Tuning a minibinder against a DUF47 family protein

The target is a DUF47 family protein from an unclassified Candidatus Bathyarchaeota archaeon. Its binding site is almost entirely helical and rich in aspartate and glutamate, with basic and nonpolar side chains among them.

The target sequence, which may be one domain of the protein, is: MLSELIKWFEKRRETKALATVQQHLALTTGIIEDLEKAIMAAIKNDEKEMQNCIERVTSSEREADKLRRKVMDELSKGELSPDDRVDLMDLVKRVDMVADWSRESTRVLGAIPMTLVPNSIKNEFAEMVKGAKECTVSLQKCVNKMMTKPEEALQAADMVEREEEKVDDIHEKARALLGKEEIPKAGIAVLISQLFEAIEMIADACEDACDQVRIIMVRK

The starting design, a 90-residue minibinder, is: SLEALRQEIETSIAIEMYDILLDHMNDVREIADRYPFADYDYPAINGAEEAYLAGFKAFVDATGNPKVEYVYNDIHRRHLKMKRRRARAQ

The two are predicted to dock like this:
Amino acid sequence: MLSELIKWFEKRRETKALATVQQHLALTTGIIEDLEKAIMAAIKNDEKEMQNCIERVTSSEREADKLRRKVMDELSKGELSPDDRVDLMDLVKRVDMVADWSRESTRVLGAIPMTLVPNSIKNEFAEMVKGAKECTVSLQKCVNKMMTKPEEALQAADMVEREEEKVDDIHEKARALLGKEEIPKAGIAVLISQLFEAIEMIADACEDACDQVRIIMVRK
Amino acid sequence: SLEALRQEIETSIAIEMYDILLDHMNDVREIADRYPFADYDYPAINGAEEAYLAGFKAFVDATGNPKVEYVYNDIHRRHLKMKRRRARAQ
């Protein structure tokens, strides 16, 4: 069951590593919120607000990277069994991919001339990022509860899987629309496809992180 | 006990087998995302992954360890999702 991991976290609740993991996850959730705002601003052709949101994602991802490195350093200092240390390092790595793909999404977003994008495609960007944000919120619930309420953590992990499937369905619809829409230049169609894929990867990263929670629980 | 230690070792092996396949699938995906119009031999990639999974399944069957089976089922599900995604990219 979860007895040894729970004992470890109950014994080490106040450790710097645990507090830093929670900070990293909270910051990661904020990054996806700012990505959503950037996409909505781009859809409204509000270039200044879009760039402000992209700058906040960039700054926050830099801070998340600092927190990831701090967690890795704190975990390396030998308070956990080797297996528990590797498991938590892997969890942090997978959570960090949510931030990485959010940052990549802003890079692609900034390259798309949104005035040339059909409204049908813009609507799918909005729907996909909303779904990816829902995945991230559910991931936060999963990780926050994994130590104290494992049944609730697994329920949140199940929710992430369902939410990722919805994002995947939206992505499939978006591909069908892209194949039907007249896009002025092939390069724009490539960038549109890259943005859809980057947003999908956010949801996939959330599912990967929840799968790592499941692996942690299986080991116990 | 020796039985508990054996099952712990089996579970650790399964998790390593999981990580190997997951890292491979993530590497393939990262390349495909970076170069979306390149021509990928997904039938060969899928086949290699399926052969690996068949070996993993044999390990599940040989050990009879429910934790090994949990880990196998999880990575098998992940492979099927990736296979479906690759089919849509073609």

All structures and binding outcomes here come from computation, and none has been measured. Each candidate is made from the current lead and compared with it. Mutations are always in the binder, and the residues they contact belong to the target.

The first candidate carries Asp33Tyr in helix 1, where the aspartate rests against Trp101. The result is a large predicted gain, and this becomes the current lead. Tyr33 keeps that contact, adds Glu104, Gln194, Glu197 and Ala198, and hydrogen bonds to Glu104. It probably helps both by covering more surface and by removing a negative charge near two glutamates.

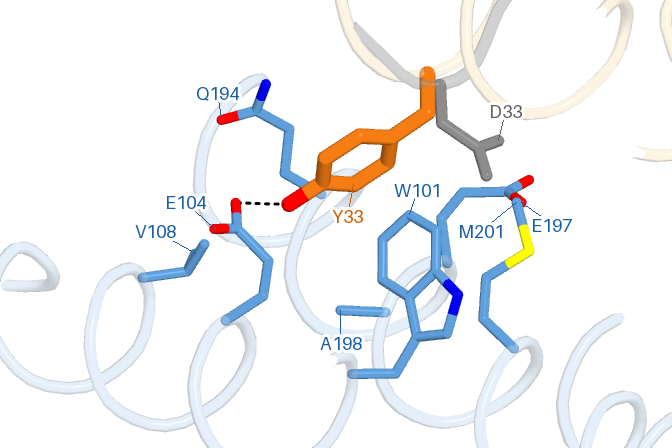
Asp33Tyr beside Trp101, Glu104 and Glu197, with the old side chain gray, the new one orange and target residues blue. In every panel, a dashed line is a polar contact in that particular model; the discussion ignores those that don't recur across predictions.

Tyr33Arg + Arg85Asn replaces that tyrosine along with a helix 3 arginine that forms salt bridges to Glu164, Asp168, Glu200 and Asp204. This candidate ranks far lower. It yields no reliable pose, so its contacts cannot be read. Losing the ring's packing, the salt bridges or both could be responsible.

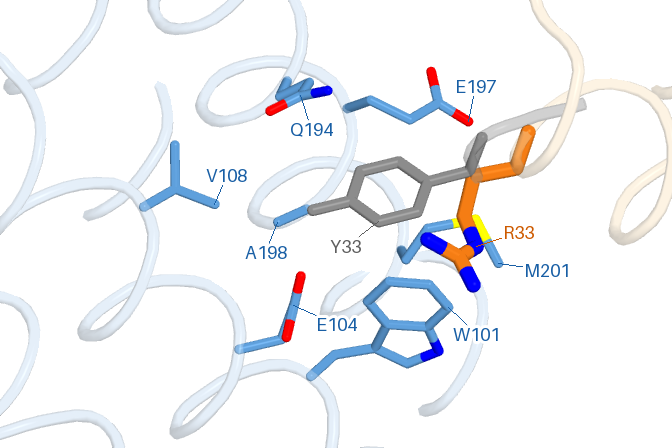
Tyr33Arg with target Trp101, Glu104 and Glu197.

Arg78Tyr + Lys81Arg alters two helix 3 residues: Arg78 lies against Glu207 and pairs with Asp208 and Asp211, while Lys81 pairs with Glu164 and Glu207. A predicted loss follows. Tyr78 only grazes Asp208, whereas Arg81 keeps both partners and adds Asp204. The salt bridges lost at position 78 are the likelier cause, although binder Ser12 and Asp19 also lose polar contacts.

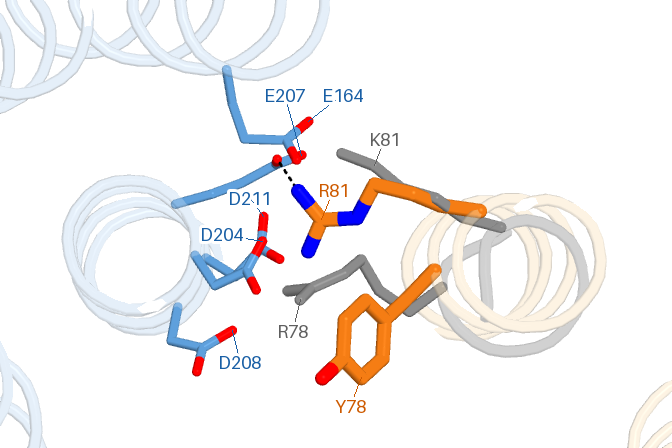
Arg78Tyr + Lys81Arg with target Glu164, Glu207, Asp208 and Asp211.

Ile15Tyr + Arg78Glu changes the same arginine and a helix 1 isoleucine that touches Ile215 and Arg219. The predicted loss is large. Tyr15 retains both neighbors and hydrogen bonds to their backbone, but Glu78 faces Glu207, Asp208 and Asp211. Repulsion among these carboxylates is the natural inference, though neither mutation is tested alone.

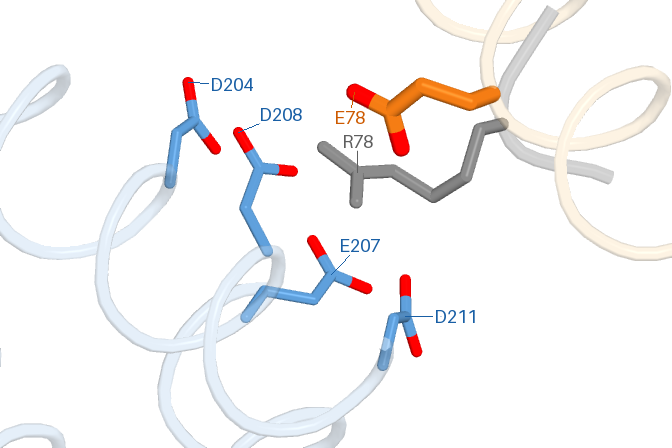
Arg78Glu with target Glu207, Asp208 and Asp211.

In helix 1, Asn26Tyr + Arg29Met replaces an asparagine hydrogen bonded to Asp208 and an arginine that touches Met201 and pairs with Asp204. The candidate ranks lower. Tyr26 rests on Asp208 and bonds to the backbone of Asp204, while Met29 keeps only Met201. Packing seems a poor substitute for the original polar pairings on this acidic stretch, and binder Arg85 also loses some of its partners.

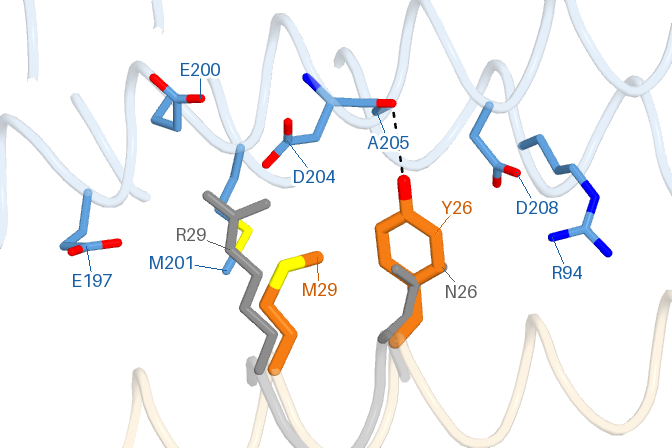
Asn26Tyr + Arg29Met with target Met201, Asp204 and Asp208.

Ile15Val + Arg85Lys revisits the residue against Ile215 and Arg219 and the one among Glu164, Asp168, Glu200 and Asp204. The ranking is essentially unchanged, so the current lead stays. Val15 touches the same residues, and Lys85 keeps every partner but Asp168. Both mutations preserve the side chain's character, which appears to be enough.

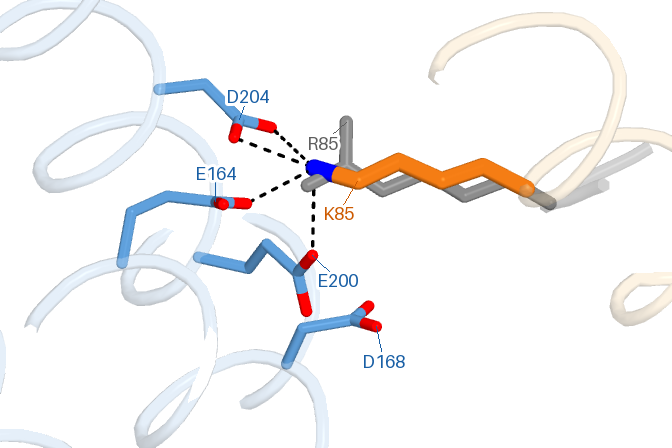
Arg85Lys with target Glu164, Asp168, Glu200 and Asp204.

Arg78Pro changes only the arginine paired with Asp208 and Asp211. It ranks far below the current lead. Pro78 makes no lasting contact with the target, and the binder shifts its pose. Proline lacks the backbone NH needed for helical hydrogen bonding, so distortion of helix 3 probably compounds the loss of charge.

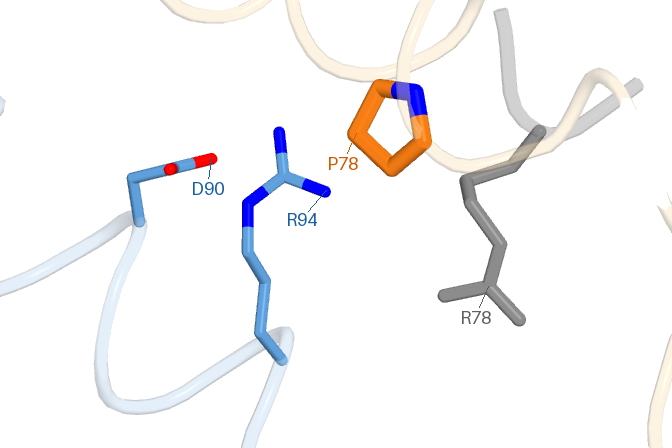
Arg78Pro, with the old binder laid onto the new pose and target Asp90 and Arg94 drawn.

Arg78Lys + Lys81Met again changes that arginine, together with the lysine bridging Glu164 and Glu207. There is no clear predicted gain or loss. Lys78 maintains the salt bridges to Asp208 and Asp211, while Met81 finds no stable partner. Lysine can apparently stand in at position 78, and the bridges from position 81 look dispensable here.

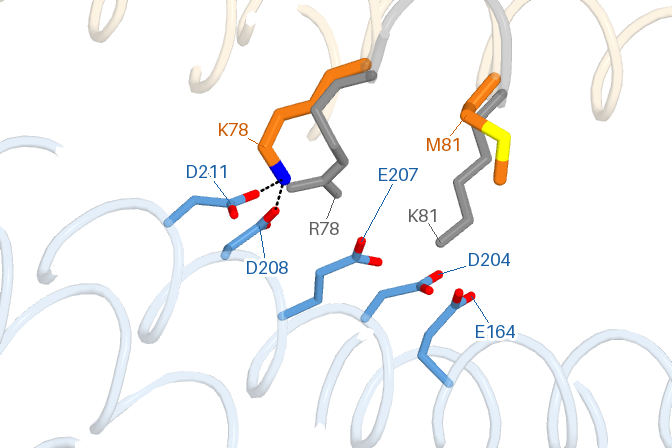
Arg78Lys + Lys81Met with target Glu164, Glu207, Asp208 and Asp211.

Ser12Asn + Arg78Lys combines the same lysine substitution with a change to a helix 1 serine that hydrogen bonds to Asp83 and Arg219. This candidate ranks about level with the current lead. Asn12 keeps only the bond to Arg219, and Lys78 again pairs with Asp208 and Asp211. Positive charge at position 78 seems to matter more than arginine's particular shape.

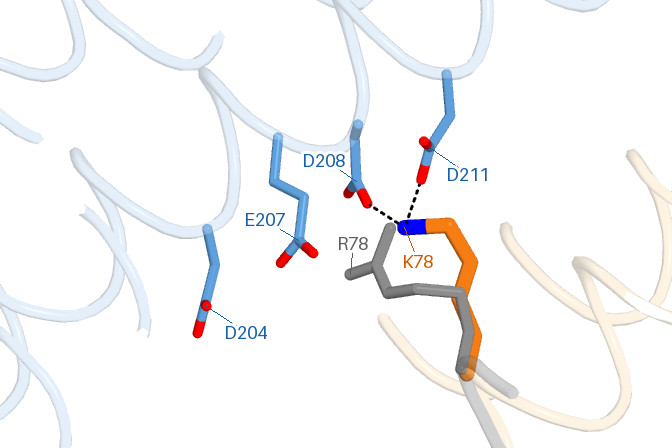
Arg78Lys with target Asp208 and Asp211.

Phe37Tyr adds a hydroxyl to a loop residue that sits against Val190. The ranking hardly moves. Tyr37 makes the same contact, presumably through the shared ring, and its hydroxyl gains no target partner.

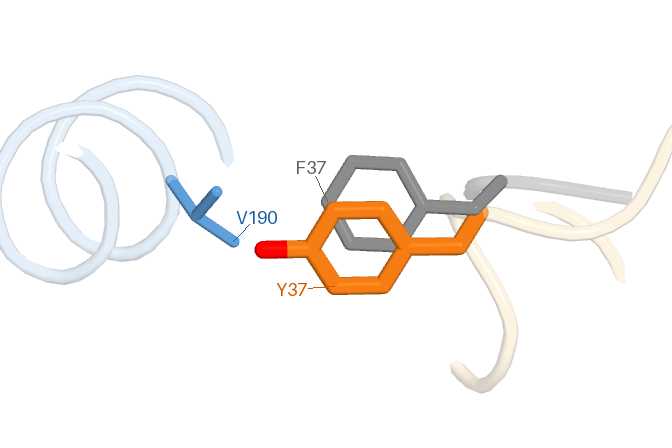
Phe37Tyr with target Val190.

Ile15Gln puts a polar side chain where isoleucine meets Ile215 and Arg219. The predicted effect is neutral. Gln15 still touches Ile215 and now hydrogen bonds to Asp87 and Arg219, so polar contacts may offset the reduced nonpolar packing. Asp33Tyr remains the only mutation carried forward.

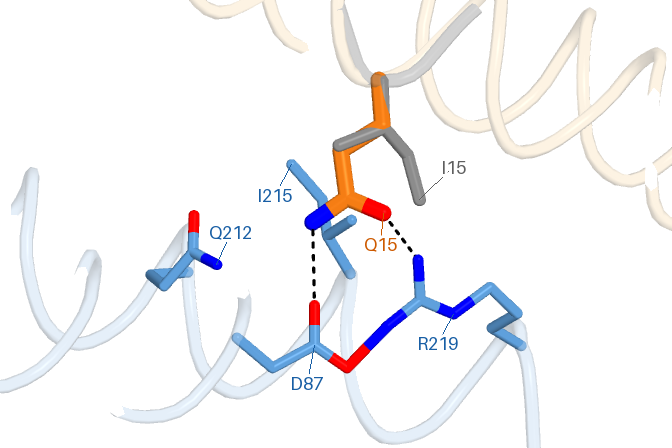
Ile15Gln with target Asp87, Ile215 and Arg219.

Asp19Arg + Asp74Arg reverses two charges. In helix 1, Asp19 pairs with Arg94 but lies near Asp90, and in helix 3, Asp74 lies near Asp211. The candidate ranks higher and becomes the current lead, with both mutations carried forward. Arg19 forms salt bridges to Asp87 and Asp90 and a hydrogen bond to Gln212. Arg74 pairs with Glu161 and Asp211 and leans on Arg214, while binder Arg78 keeps only Asp208. Relieving repulsion between acids plausibly outweighs placing the new arginines near the target's Arg219 and Arg214, but the gain cannot be assigned to either mutation alone.

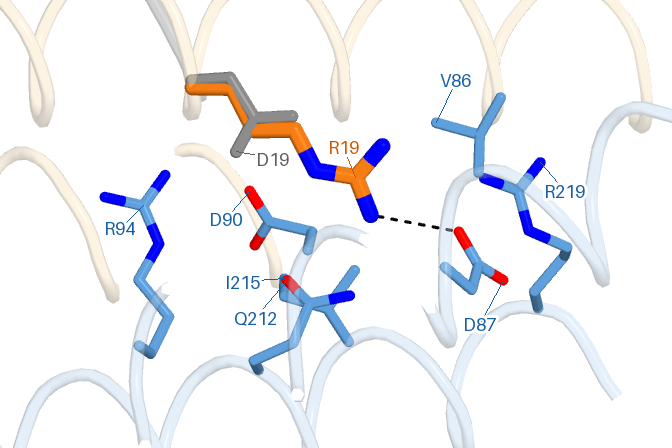
Asp19Arg with target Asp87, Asp90, Arg94 and Gln212.

Arg19Gln + Tyr33Ile replaces the arginine paired with Asp87 and Asp90 and the tyrosine covering the patch around Trp101. It ranks about the same as the current lead. Gln19 touches Asp90 and hydrogen bonds to Arg94 and Gln212. Ile33 fits against Trp101, Glu197 and Met201, with a backbone hydrogen bond to Gln194. This suggests that position 33 needs uncharged bulk more than a ring, and that a neutral polar residue can serve at position 19.

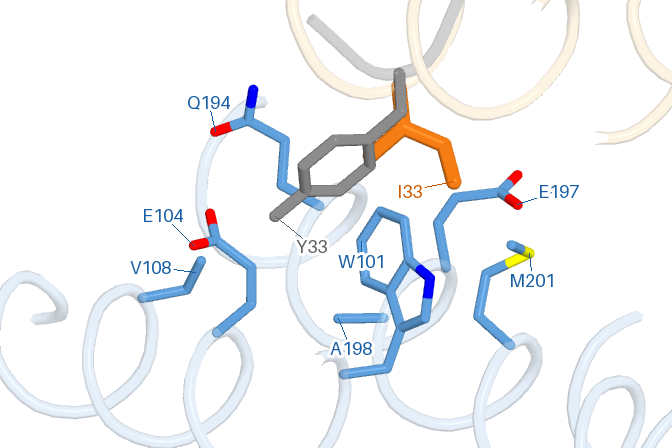
Tyr33Ile with target Trp101, Gln194, Glu197 and Met201.

Ile20Thr + Arg74Leu changes a helix 1 residue with no persistent target contact and the arginine bridging Glu161 and Asp211. No clear change is predicted. Thr20 likewise has no partner, and Leu74 trades the salt bridges for packing against Arg214 and Ile215. That packing may compensate, or simply avoiding an acid here may be what counts.

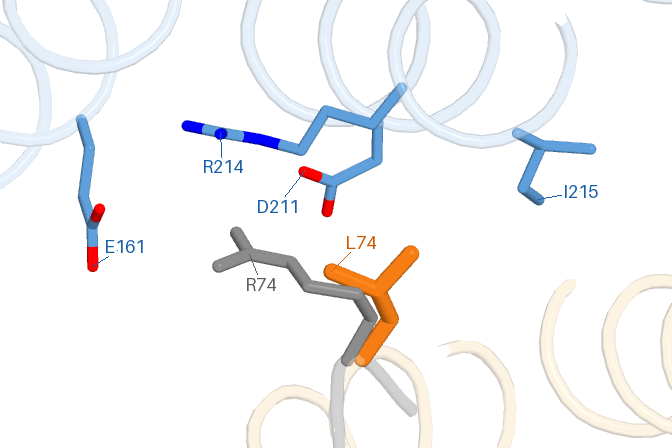
Arg74Leu with target Glu161, Asp211, Arg214 and Ile215.

Arg74Lys shortens the side chain that reaches Glu161, Asp211 and Arg214. The ranking holds about steady. Lys74 keeps the salt bridge to Asp211 but loses Glu161, which implies that the latter pairing contributes little.

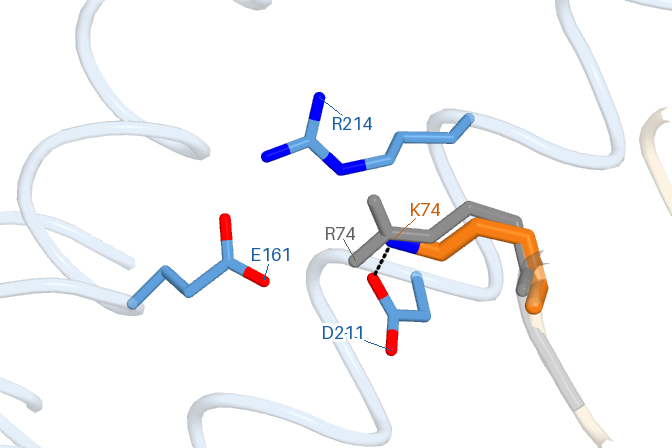
Arg74Lys with target Glu161, Asp211 and Arg214.

Tyr18Phe + Arg78Leu changes a helix 1 tyrosine resting on Ile215 and the arginine paired with Asp208. The candidate roughly ties with the current lead. Phe18 touches Asp211 as well as Ile215, while Leu78 merely brushes Glu207, Asp208 and Asp211. Charge at position 78 may matter less now that binder Arg74 engages Asp211, although compensation by Phe18 cannot be excluded.

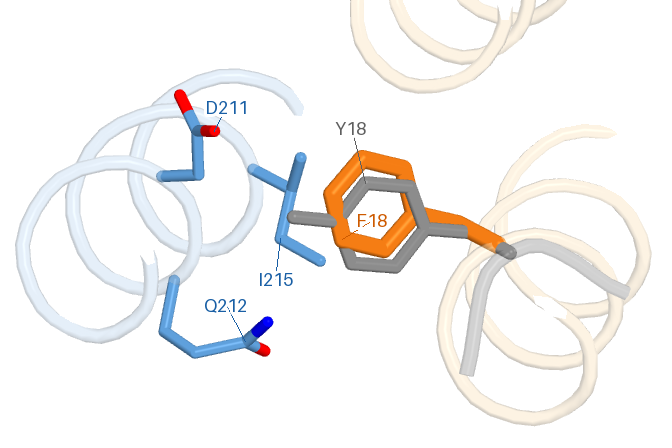
Tyr18Phe with target Asp211, Gln212 and Ile215.

The best design overall carries Asp19Arg + Asp33Tyr + Asp74Arg. It ranks far higher than the start, and its interface is predicted with confidence.

Its sequence is: SLEALRQEIETSIAIEMYRILLDHMNDVREIAYRYPFADYDYPAINGAEEAYLAGFKAFVDATGNPKVEYVYNRIHRRHLKMKRRRARAQ

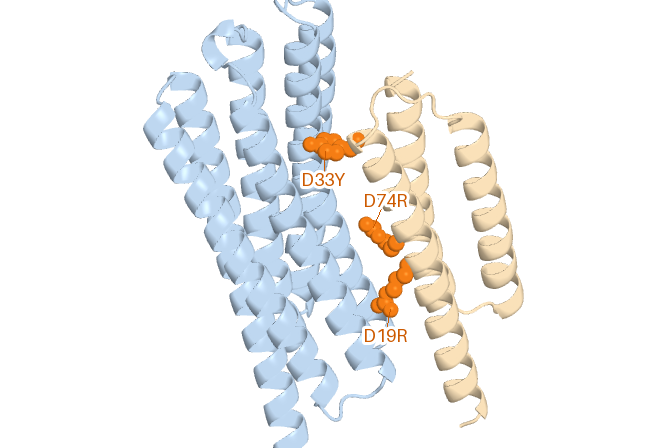
The whole final complex, with the target pale blue, the binder pale orange and the side chains that differ from the start as orange spheres.

The predictions favor a binder that meets this target's acids with basic or neutral side chains and covers its nonpolar patches. In helix 1, they favor a bulky uncharged residue at position 33, tyrosine or apparently isoleucine, against target Trp101, and arginine or glutamine at position 19 near target Asp90. Binder Asn26 and Arg29 are best retained for their polar contacts with the target's acids. Position 15 accepts isoleucine, valine or glutamine against target Ile215, and positions 18 and 37 accept phenylalanine or tyrosine.

In helix 3, binder positions 74, 77, 78, 81, 84, 85 and 88 form a basic stripe along the target's carboxylates. Arginine or lysine suits positions 74, 78 and 85, though the stripe tolerates an individual nonpolar residue at 74, at 81 or, with Arg74 and Phe18 present, at 78. The predictions argue against acids at position 33 and probably at 19, 74 and 78, against proline within helix 3, and against giving up the uncharged bulk at 33 together with the positive charge at 85.